Designing a minibinder against a NIPSNAP domain protein

How can a small protein satisfy a strand's backbone hydrogen bonds, cover the greasy side chains of neighbouring helices and accommodate the charges among them? That is the problem posed by this site on a NIPSNAP domain-containing protein from Sphingomonadales.

Target sequence: MDNRPDDQFPRARPRFLRRIAMAYYIRTNVRLKMGGTLGYSEMMEKLVPYMAKQGWKLILGLQPFVGDLTELIHIWEVEEFAHIESALNACYADPDALAILAAMPDYLQNENFQIMVKTSYSG

Starting binder, 85 residues: MDDLYRKVFRILLRLAEHDPDRVYSMTGNFDPTPDGARGGSIFPERDGDLVRIVAFDPDGNRSVSIVVPADDQPALREVVRELRQ

The two are predicted to dock like this:
């Protein structure tokens, strides 16, 4: 019976070696006010293509099949961390986009933001 | 509320960029539930390993909160300092 010692400590990885470009993901979780679904959807139909031009791509919009009907989850993909803020700055500098953002709270109970990265097992 | 929301979002971005291994999140609350006496106020609320810092707009109708790890004292100080400006 031959029990080898653990092979060793994990090898140190070289600093900066193969820095794979990793996208950032913004998860928003919103709760709509009662009756807010249509107005919110109409505004998002305008906002989504605008945000895509600024570097926020909506890759997944989820609504409950079973659950709280007022909940929506959006996953946005952003290639560079700096684009998270620059896209919002562009919205605030554009009167049409700003009008959409300023009206958004009228349809929402709340909105939560998280900035995320992919896990290793998601691909 | 737009100015407060934007200010908190900028704080969130600075914290997340500086320390991506820590948990930071923010929530805007747009229901008019807080009374007006809380207008302009800031409340820290501890929940275990996290602190939720809640700021109210001047009329107290809407709020924005940011969640910071309780042991991240520099982040907690920065959030409070920025919100009091």
């Amino acid at each position: 019976m031959d029990n080898r010692p653990d092979d060793q400590f994990p090898r140190a990885r070289p600093r900066f070696l193969r820095r794979i470009a990793m996208a950032y993901y913004i998860r928003t979780n919103v709760r709509l006010k009662m009756g807010g679904t249509l107005g919110y959807s109409e505004m998002m139909e305008k906002l989504v293509p605008y945000m895509a031009k600024q570097g926020w791509k909506l890759i997944l919009g989820l609504q409950p099949f079973v659950g709280d009907l007022t909940e929506l989850i959006h996953i946005w993909e952003v290639e560079e961390f700096a684009h998270i803020e620059s896209a919002l700055n562009a919205c605030y500098a554009d009167p049409d986009a700003l009008a959409i953002l300023a009206a958004m709270p009228d349809y929402l109970q709340n909105e939560n933001f998280q900035i995320m990265v992919k896990t290793s097992y998601s691909g | 509320m737009d100015d407060l929301y934007r200010k908190v979002f900028r704080i969130l971005l600075r914290l997340a960029e500086h320390d991506p291994d820590r948990v930071y999140s923010m929530t805007g609350n747009f229901d008019p539930t807080p009374d007006g006496a809380r207008g302009g106020s800031i409340f820290p609320e501890r929940d275990g390993d996290l602190v939720r810092i809640v700021a109210f707009d001047p009329d107290g109708n809407r709020s924005v909160s940011i969640v910071v790890p309780a042991d991240d004292q520099p982040a907690l100080r920065e959030v409070v300092r920025e919100l009091r400006q």

Every structure and effect on binding described here comes from computation rather than experiment.

At the start, the binder's first helix lies against target residues including Phe81, Glu85, Leu88 and Phe113. Its first strand pairs with the target's Glu111 and Phe113, and the following loop reaches the target's Pro105. Below, residues numbered above 80 are the target's, and the rest are the binder's unless stated otherwise. Each design is built on the best so far, called the current lead.

1. Problem: Will arginine in place of Glu17, in the first helix, let the binder engage the target more strongly? Solution: No, it is predicted to bind about as strongly, so the starting binder remains the current lead. Either side chain rests against Phe81, suggesting that this contact depends little on the sign of the charge.

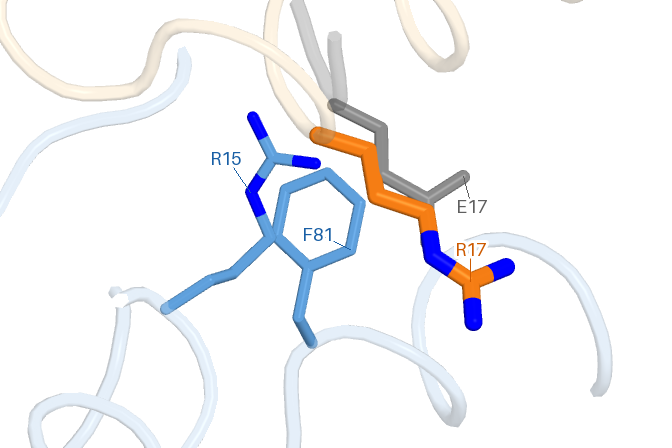
Arginine in place of Glu17 near target Arg15 and Phe81, with the old side chain gray, the new one orange and target residues blue. Only one of the repeated predictions is pictured each time, with dashes for its possible hydrogen bonds; some don't hold up in repeat predictions, and the text doesn't count them.

2. Problem: Does isoleucine in place of Leu13, in the same helix, compromise binding relative to the current lead? Solution: No, it is a predicted improvement, and it is kept. Leucine touches Ile84 and Glu85; isoleucine also meets Phe81, while Leu12 and Ala16 gain contact with Ile115. Branching closer to the backbone may suit the shape of this patch.

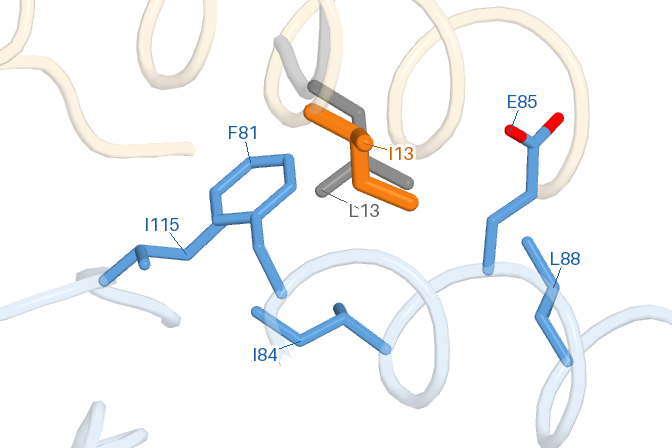
Isoleucine in place of Leu13, with target Phe81, Ile84 and Glu85.

3. Problem: Is binding preserved, improved or reduced with leucine in place of Phe30, in the loop after the first strand? Solution: Reduced, in the model, so phenylalanine stays. Its ring lies across Pro105 and the stretch from Leu108 to Glu111. Leucine keeps the backbone hydrogen bond to Gln109 but nestles only against Pro105, apparently too small to cover this surface.

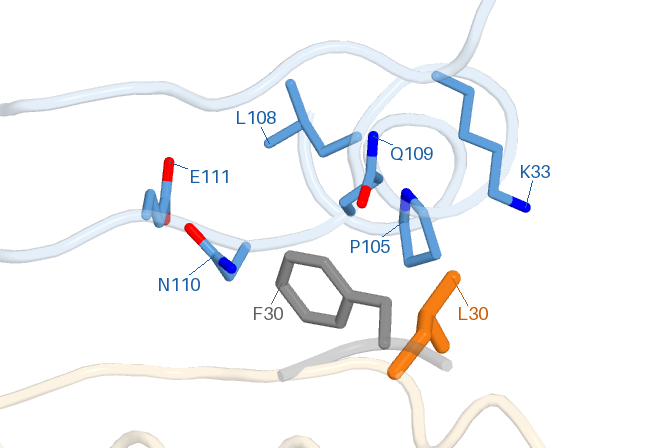
Leucine in place of Phe30, with target Pro105 and Leu108 through Glu111.

4. Problem: What do tyrosine in place of Arg6 and threonine in place of Asn29 do to affinity? Solution: They lower predicted affinity, and both are dropped. On the helix, tyrosine keeps arginine's contact with Tyr92, adds Leu88 and hydrogen-bonds to Asn89, but Arg10 loses its own bond to Asn89. Strand position 29 only grazes the target either way. New contacts may come at the expense of old ones, though neither change can be blamed alone.

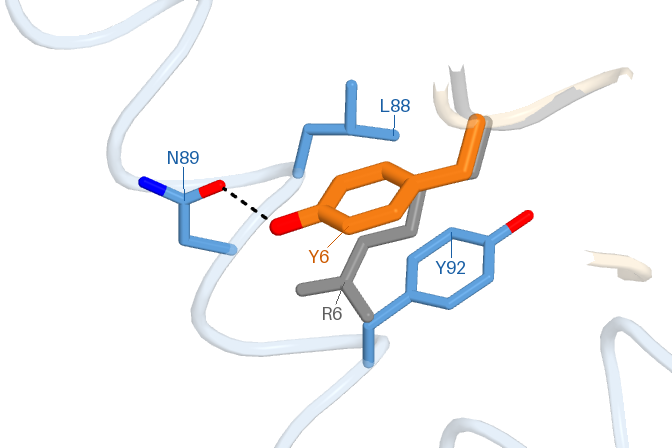
Tyrosine in place of Arg6 near target Leu88, Asn89 and Tyr92, with the old binder overlaid on the new pose.

5. Problem: Will threonine in place of Arg62, in a loop, strengthen the binder's hold? Solution: No, the computed hold is about the same, and the current lead stands. Arginine touches Pro105, whereas threonine finds no lasting partner. Elsewhere Arg6 gains a hydrogen bond to Asn89, and His18 meets the target's Phe9, so the lost contact seems either minor or compensated.

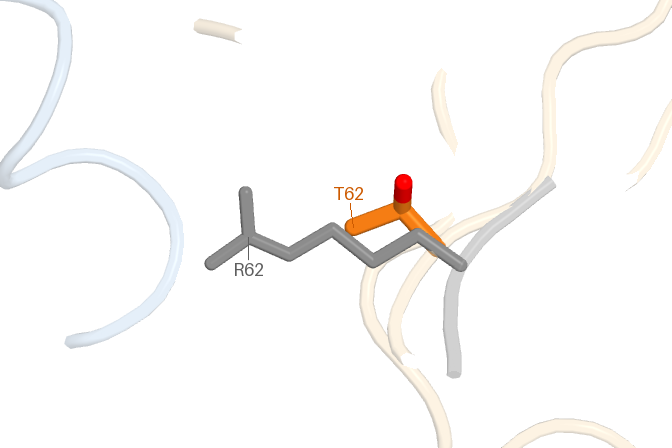
Threonine in place of Arg62, with the old binder overlaid on the new pose.

6. Problem: Does phenylalanine in place of Leu12, in the first helix, compromise binding? Solution: No, predicted binding improves, and this becomes the current lead. Leucine reaches only Ile115, while the ring spans Phe113, Gln114 and Ile115. Broader coverage of the target strand appears to outweigh the packing lost by Tyr5, Ala16 and Met26.

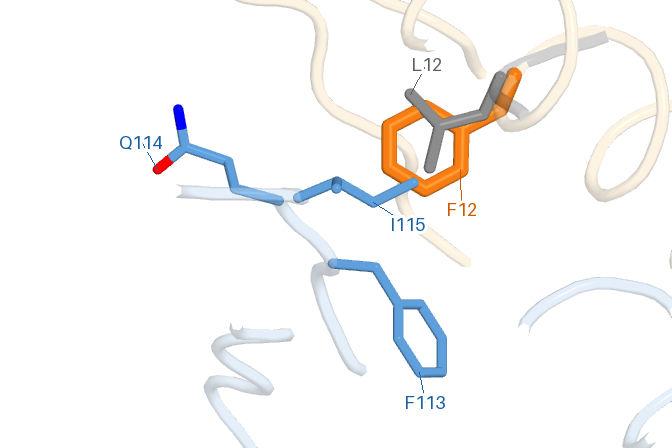
Phenylalanine in place of Leu12, with target Phe113, Gln114 and Ile115.

7. Problem: Is binding preserved, improved or reduced with threonine in place of Phe12? Solution: Greatly reduced, by prediction, so the ring stays. Of its partners, the short, polar threonine retains only Phe113, and Ser25 also loses touch with Gln114. This position probably needs a large nonpolar surface to reach from the helix across the target strand.

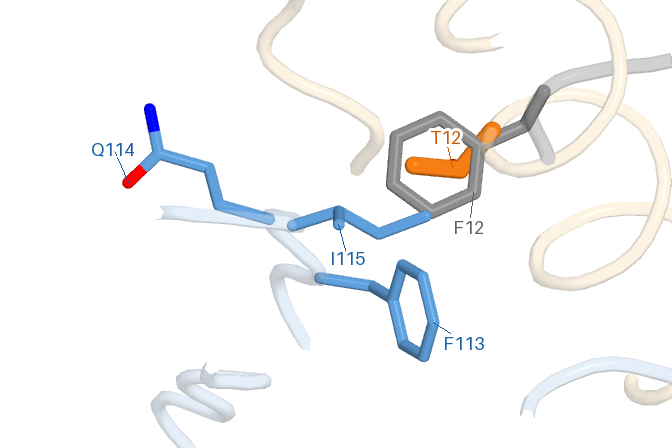
Threonine in place of Phe12, with target Phe113, Gln114 and Ile115.

8. Problem: What does leucine in place of Gly28, in the first strand, do to affinity? Solution: It lowers modelled affinity and is discarded. The backbone hydrogen bond with Glu111 survives, and leucine adds contact with Phe113. However, Phe30 parts from Glu111, and a salt bridge between Arg14 and Glu85 disappears. Bulk here may disturb how the rest of the binder sits.

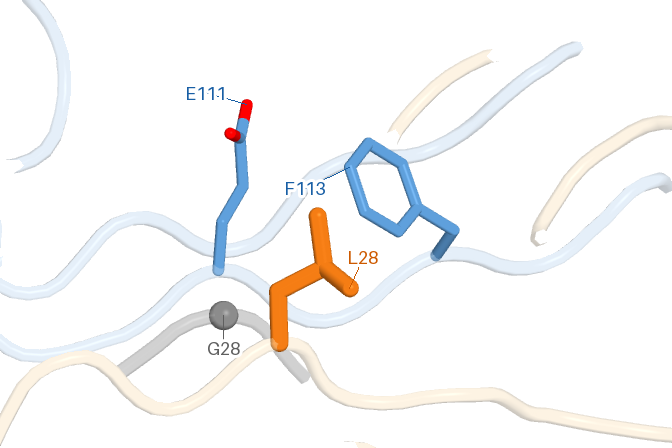
Leucine in place of Gly28, with target Glu111 and Phe113.

9. Problem: Will valine in place of Phe9 and alanine in place of Arg10 let the binder engage more strongly? Solution: No, predicted binding is far weaker, and neither is kept. In the current lead's helix, Phe9 sits against Leu88 and Phe113, while Arg10 forms a salt bridge with Glu85 and a hydrogen bond to Asn89. The variant cannot be placed reliably on the target. Losing those interactions is a plausible cause, but each change's share is unknown.

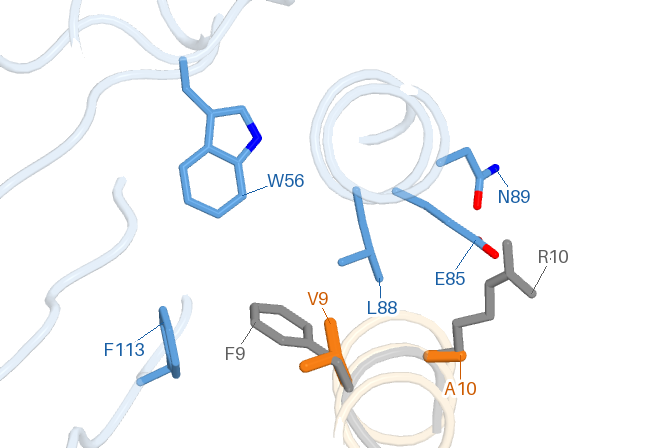
Valine in place of Phe9 and alanine in place of Arg10, overlaid on the earlier pose near target Glu85, Leu88, Asn89 and Phe113.

10. Problem: Does tyrosine in place of Phe12 compromise binding relative to the current lead? Solution: Yes, in the model it does, so phenylalanine remains. Tyrosine still touches Phe113 and Ile115 and adds a hydrogen bond to the Ile115 backbone, but both it and Ser25 lose Gln114. The bond may not repay the cost of shifting the ring and stripping water from its hydroxyl.

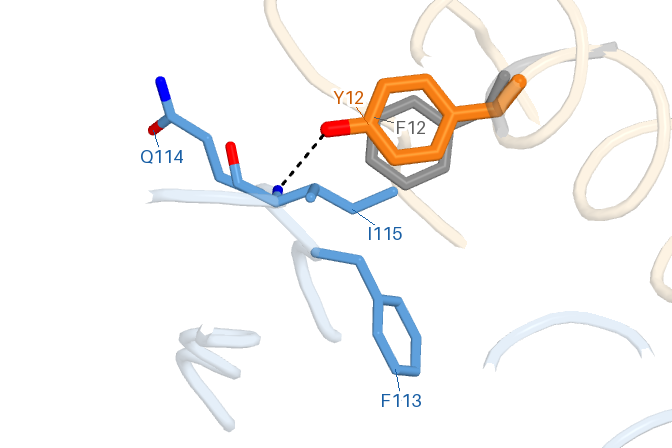
Tyrosine in place of Phe12, with target Phe113, Gln114 and Ile115.

11. Problem: Is binding preserved, improved or reduced with alanine in place of Ile13? Solution: Predicted binding is sharply reduced, and the change is dropped. No trustworthy arrangement of the complex emerges, so alanine's contacts are unknown. A lone methyl group presumably cannot fill the space that isoleucine occupies against Phe81, Ile84 and Glu85.

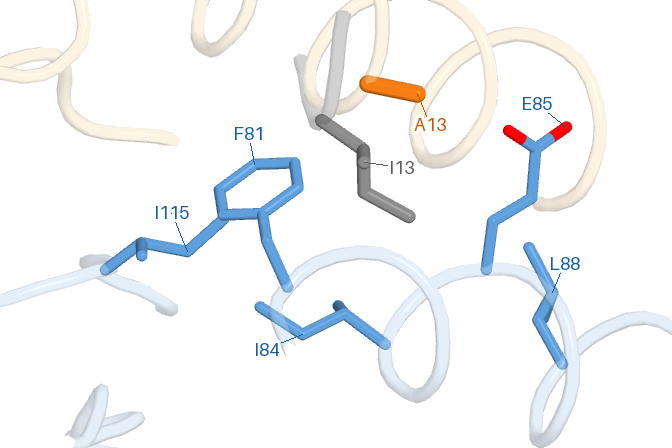
Alanine in place of Ile13, overlaid on the earlier pose near target Phe81, Ile84 and Glu85.

12. Problem: What does leucine in place of Ile13, restoring the original residue, do to affinity? Solution: It lowers computed affinity, so isoleucine stays. This time both isomers touch Phe81, Ile84 and Glu85, so their partners alone do not explain the difference. Arg14 loses its salt bridge to Glu85 and Ser25 its contact with Gln114, hinting that side-chain shape affects the wider fit.

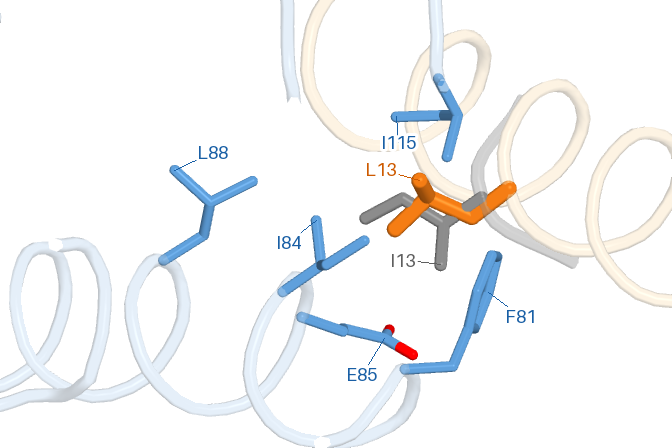
Leucine in place of Ile13, with target Phe81, Ile84 and Glu85.

13. Problem: Will lysine in place of Arg10 let the binder engage more strongly? Solution: No, it is expected to bind about as strongly, and arginine is retained. Lysine keeps the hydrogen bond to Asn89 and trades the Glu85 salt bridge for packing against Leu88. That particular bridge therefore seems dispensable when another long, positive side chain fills the position.

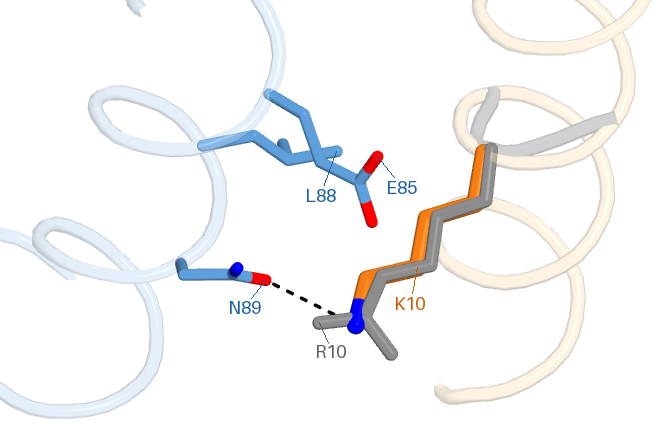
Lysine in place of Arg10, with target Glu85, Leu88 and Asn89.

14. Problem: Do glutamate in place of Ser25 and alanine in place of Gly28, both in the first strand, compromise binding? Solution: No, together they improve predicted binding, and both are carried forward. Where serine leans on Gln114, glutamate touches and hydrogen-bonds to Asn112. Alanine preserves the backbone bond with Glu111, and Met26 regains its packing against Phe113. The added polar reach and a small methyl group could each help, but their effects are not separated.

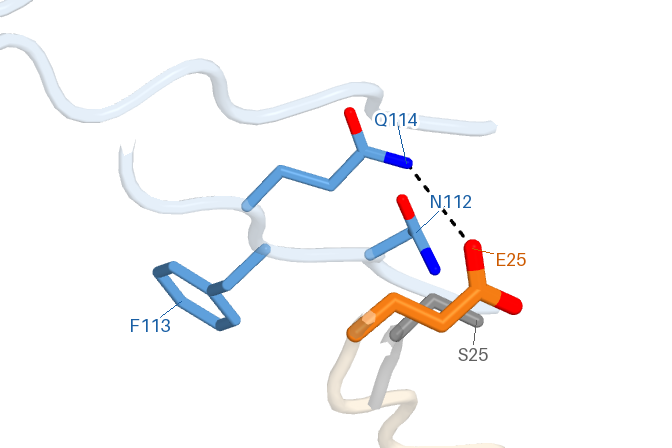
Glutamate in place of Ser25, with target Asn112, Phe113 and Gln114.

15. Problem: Is binding preserved, improved or reduced with tyrosine in place of Pro20, in the loop after the first helix? Solution: Greatly reduced in the model, so proline stays. Proline has no stable target contact, and tyrosine merely brushes the target's Arg13, yet the binder shifts and Tyr5 loses its hydrogen bond to Glu111. Proline's rigidity may help keep helix and strand aligned.

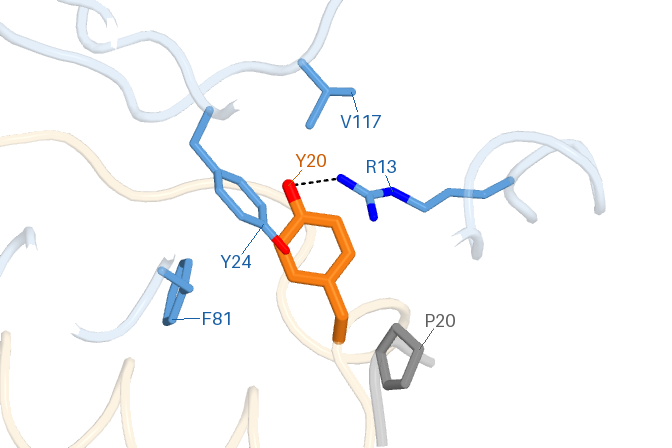
Tyrosine in place of Pro20 near target Arg13, Tyr24, Phe81 and Val117, with the old binder overlaid on the new pose.

16. Problem: What do leucine in place of Asp2 and proline in place of Gly39 do to affinity? Solution: They raise predicted affinity, and both join the current lead. At the start of the helix, aspartate has no steady partner, whereas leucine meets Leu98, Leu101 and Ala102. Positions 2 and 6 also gain backbone-mediated hydrogen bonds to Tyr92. Loop position 39 makes no lasting contact either way. Covering the nonpolar patch is the likelier explanation, although proline could contribute indirectly.

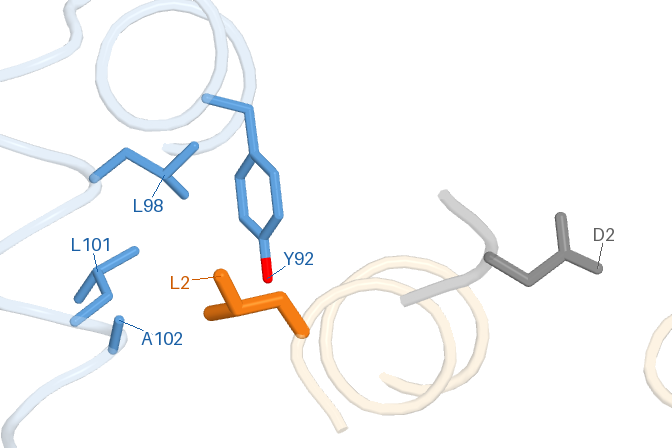
Leucine in place of Asp2 near target Tyr92, Leu98, Leu101 and Ala102, with the old binder overlaid on the new pose.

17. Problem: Will alanine in place of Glu25 and serine in place of Ala28 tighten binding? Solution: No, predicted binding weakens, and neither is kept. In the current lead, glutamate hydrogen-bonds to both Asn112 and Gln114, which alanine scarcely reaches. Serine maintains the backbone bond with Glu111, while Tyr5 loses contact with Phe113. The missing hydrogen bonds plausibly matter, but serine may share responsibility.

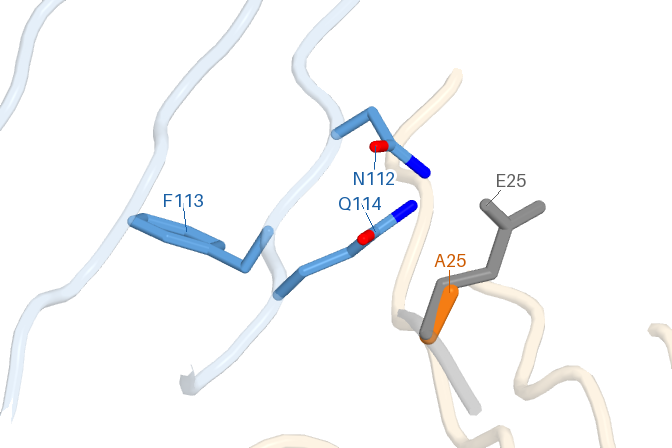
Alanine in place of Glu25, with target Asn112, Phe113 and Gln114.

18. Problem: Does arginine in place of Phe30 compromise binding? Solution: Yes, severely, according to the prediction, and the current lead stands. Arginine keeps its hold on Gln109 but gives up the ring's contacts with Met104, Pro105, Leu108 and Asn110, and it brings positive charge beside the target's Lys33. Charge repulsion probably compounds the lost packing.

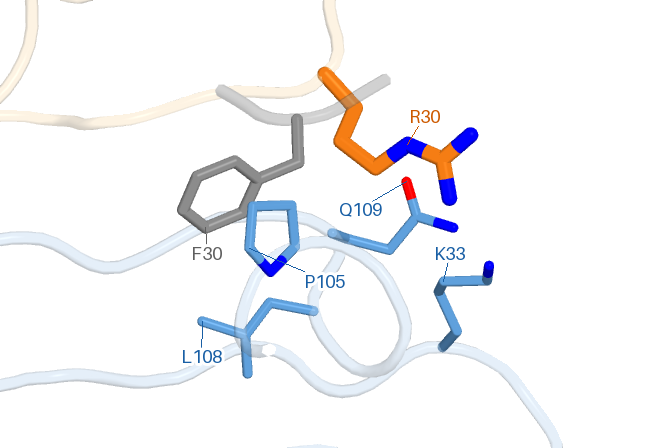
Arginine in place of Phe30, with target Lys33, Pro105, Leu108 and Gln109.

The best binder overall is design 16, which has a confidently modelled interface and is predicted to bind far better than the start. Its new residues are Leu2, Phe12, Ile13, Glu25, Ala28 and Pro39.

Final sequence: MLDLYRKVFRIFIRLAEHDPDRVYEMTANFDPTPDGARPGSIFPERDGDLVRIVAFDPDGNRSVSIVVPADDQPALREVVRELRQ

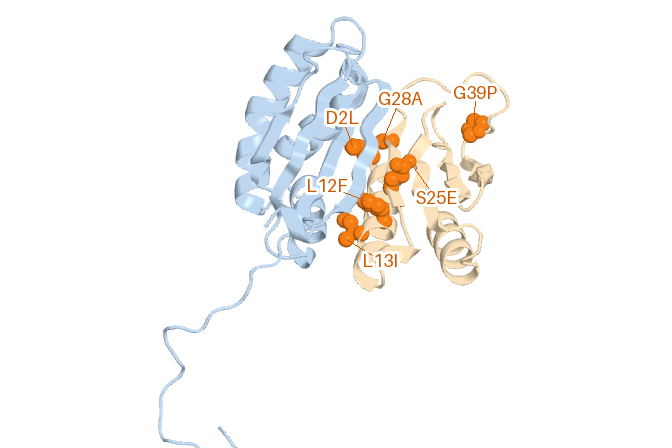
The whole final complex, with the target pale blue, the binder pale orange and side chains that differ from the start as orange spheres.

What, then, does this target want from a binder? The predictions favor a helix with a closely fitted nonpolar face: phenylalanine at 12 across the target strand and isoleucine at 13 against Phe81 and Ile84. Paired changes also support Phe9 against Leu88 and Phe113, and leucine at 2 on the patch around Leu101. Beside that face, arginine or lysine serves at 10, near Glu85 and Asn89.

Along the strand, they favor backbone pairing with Glu111 and Phe113, with hydrogen-bonding glutamate at 25 and small alanine at 28 as a combination. In the loops, they favor a broad aromatic ring at 30 and proline at 20, while positions 17 and 62 tolerate the changes tried. They argue against shrinking the nonpolar anchors, adding a hydroxyl to the ring at 12, putting bulk at 28, or bringing positive charge at 30 up to the target's Lys33.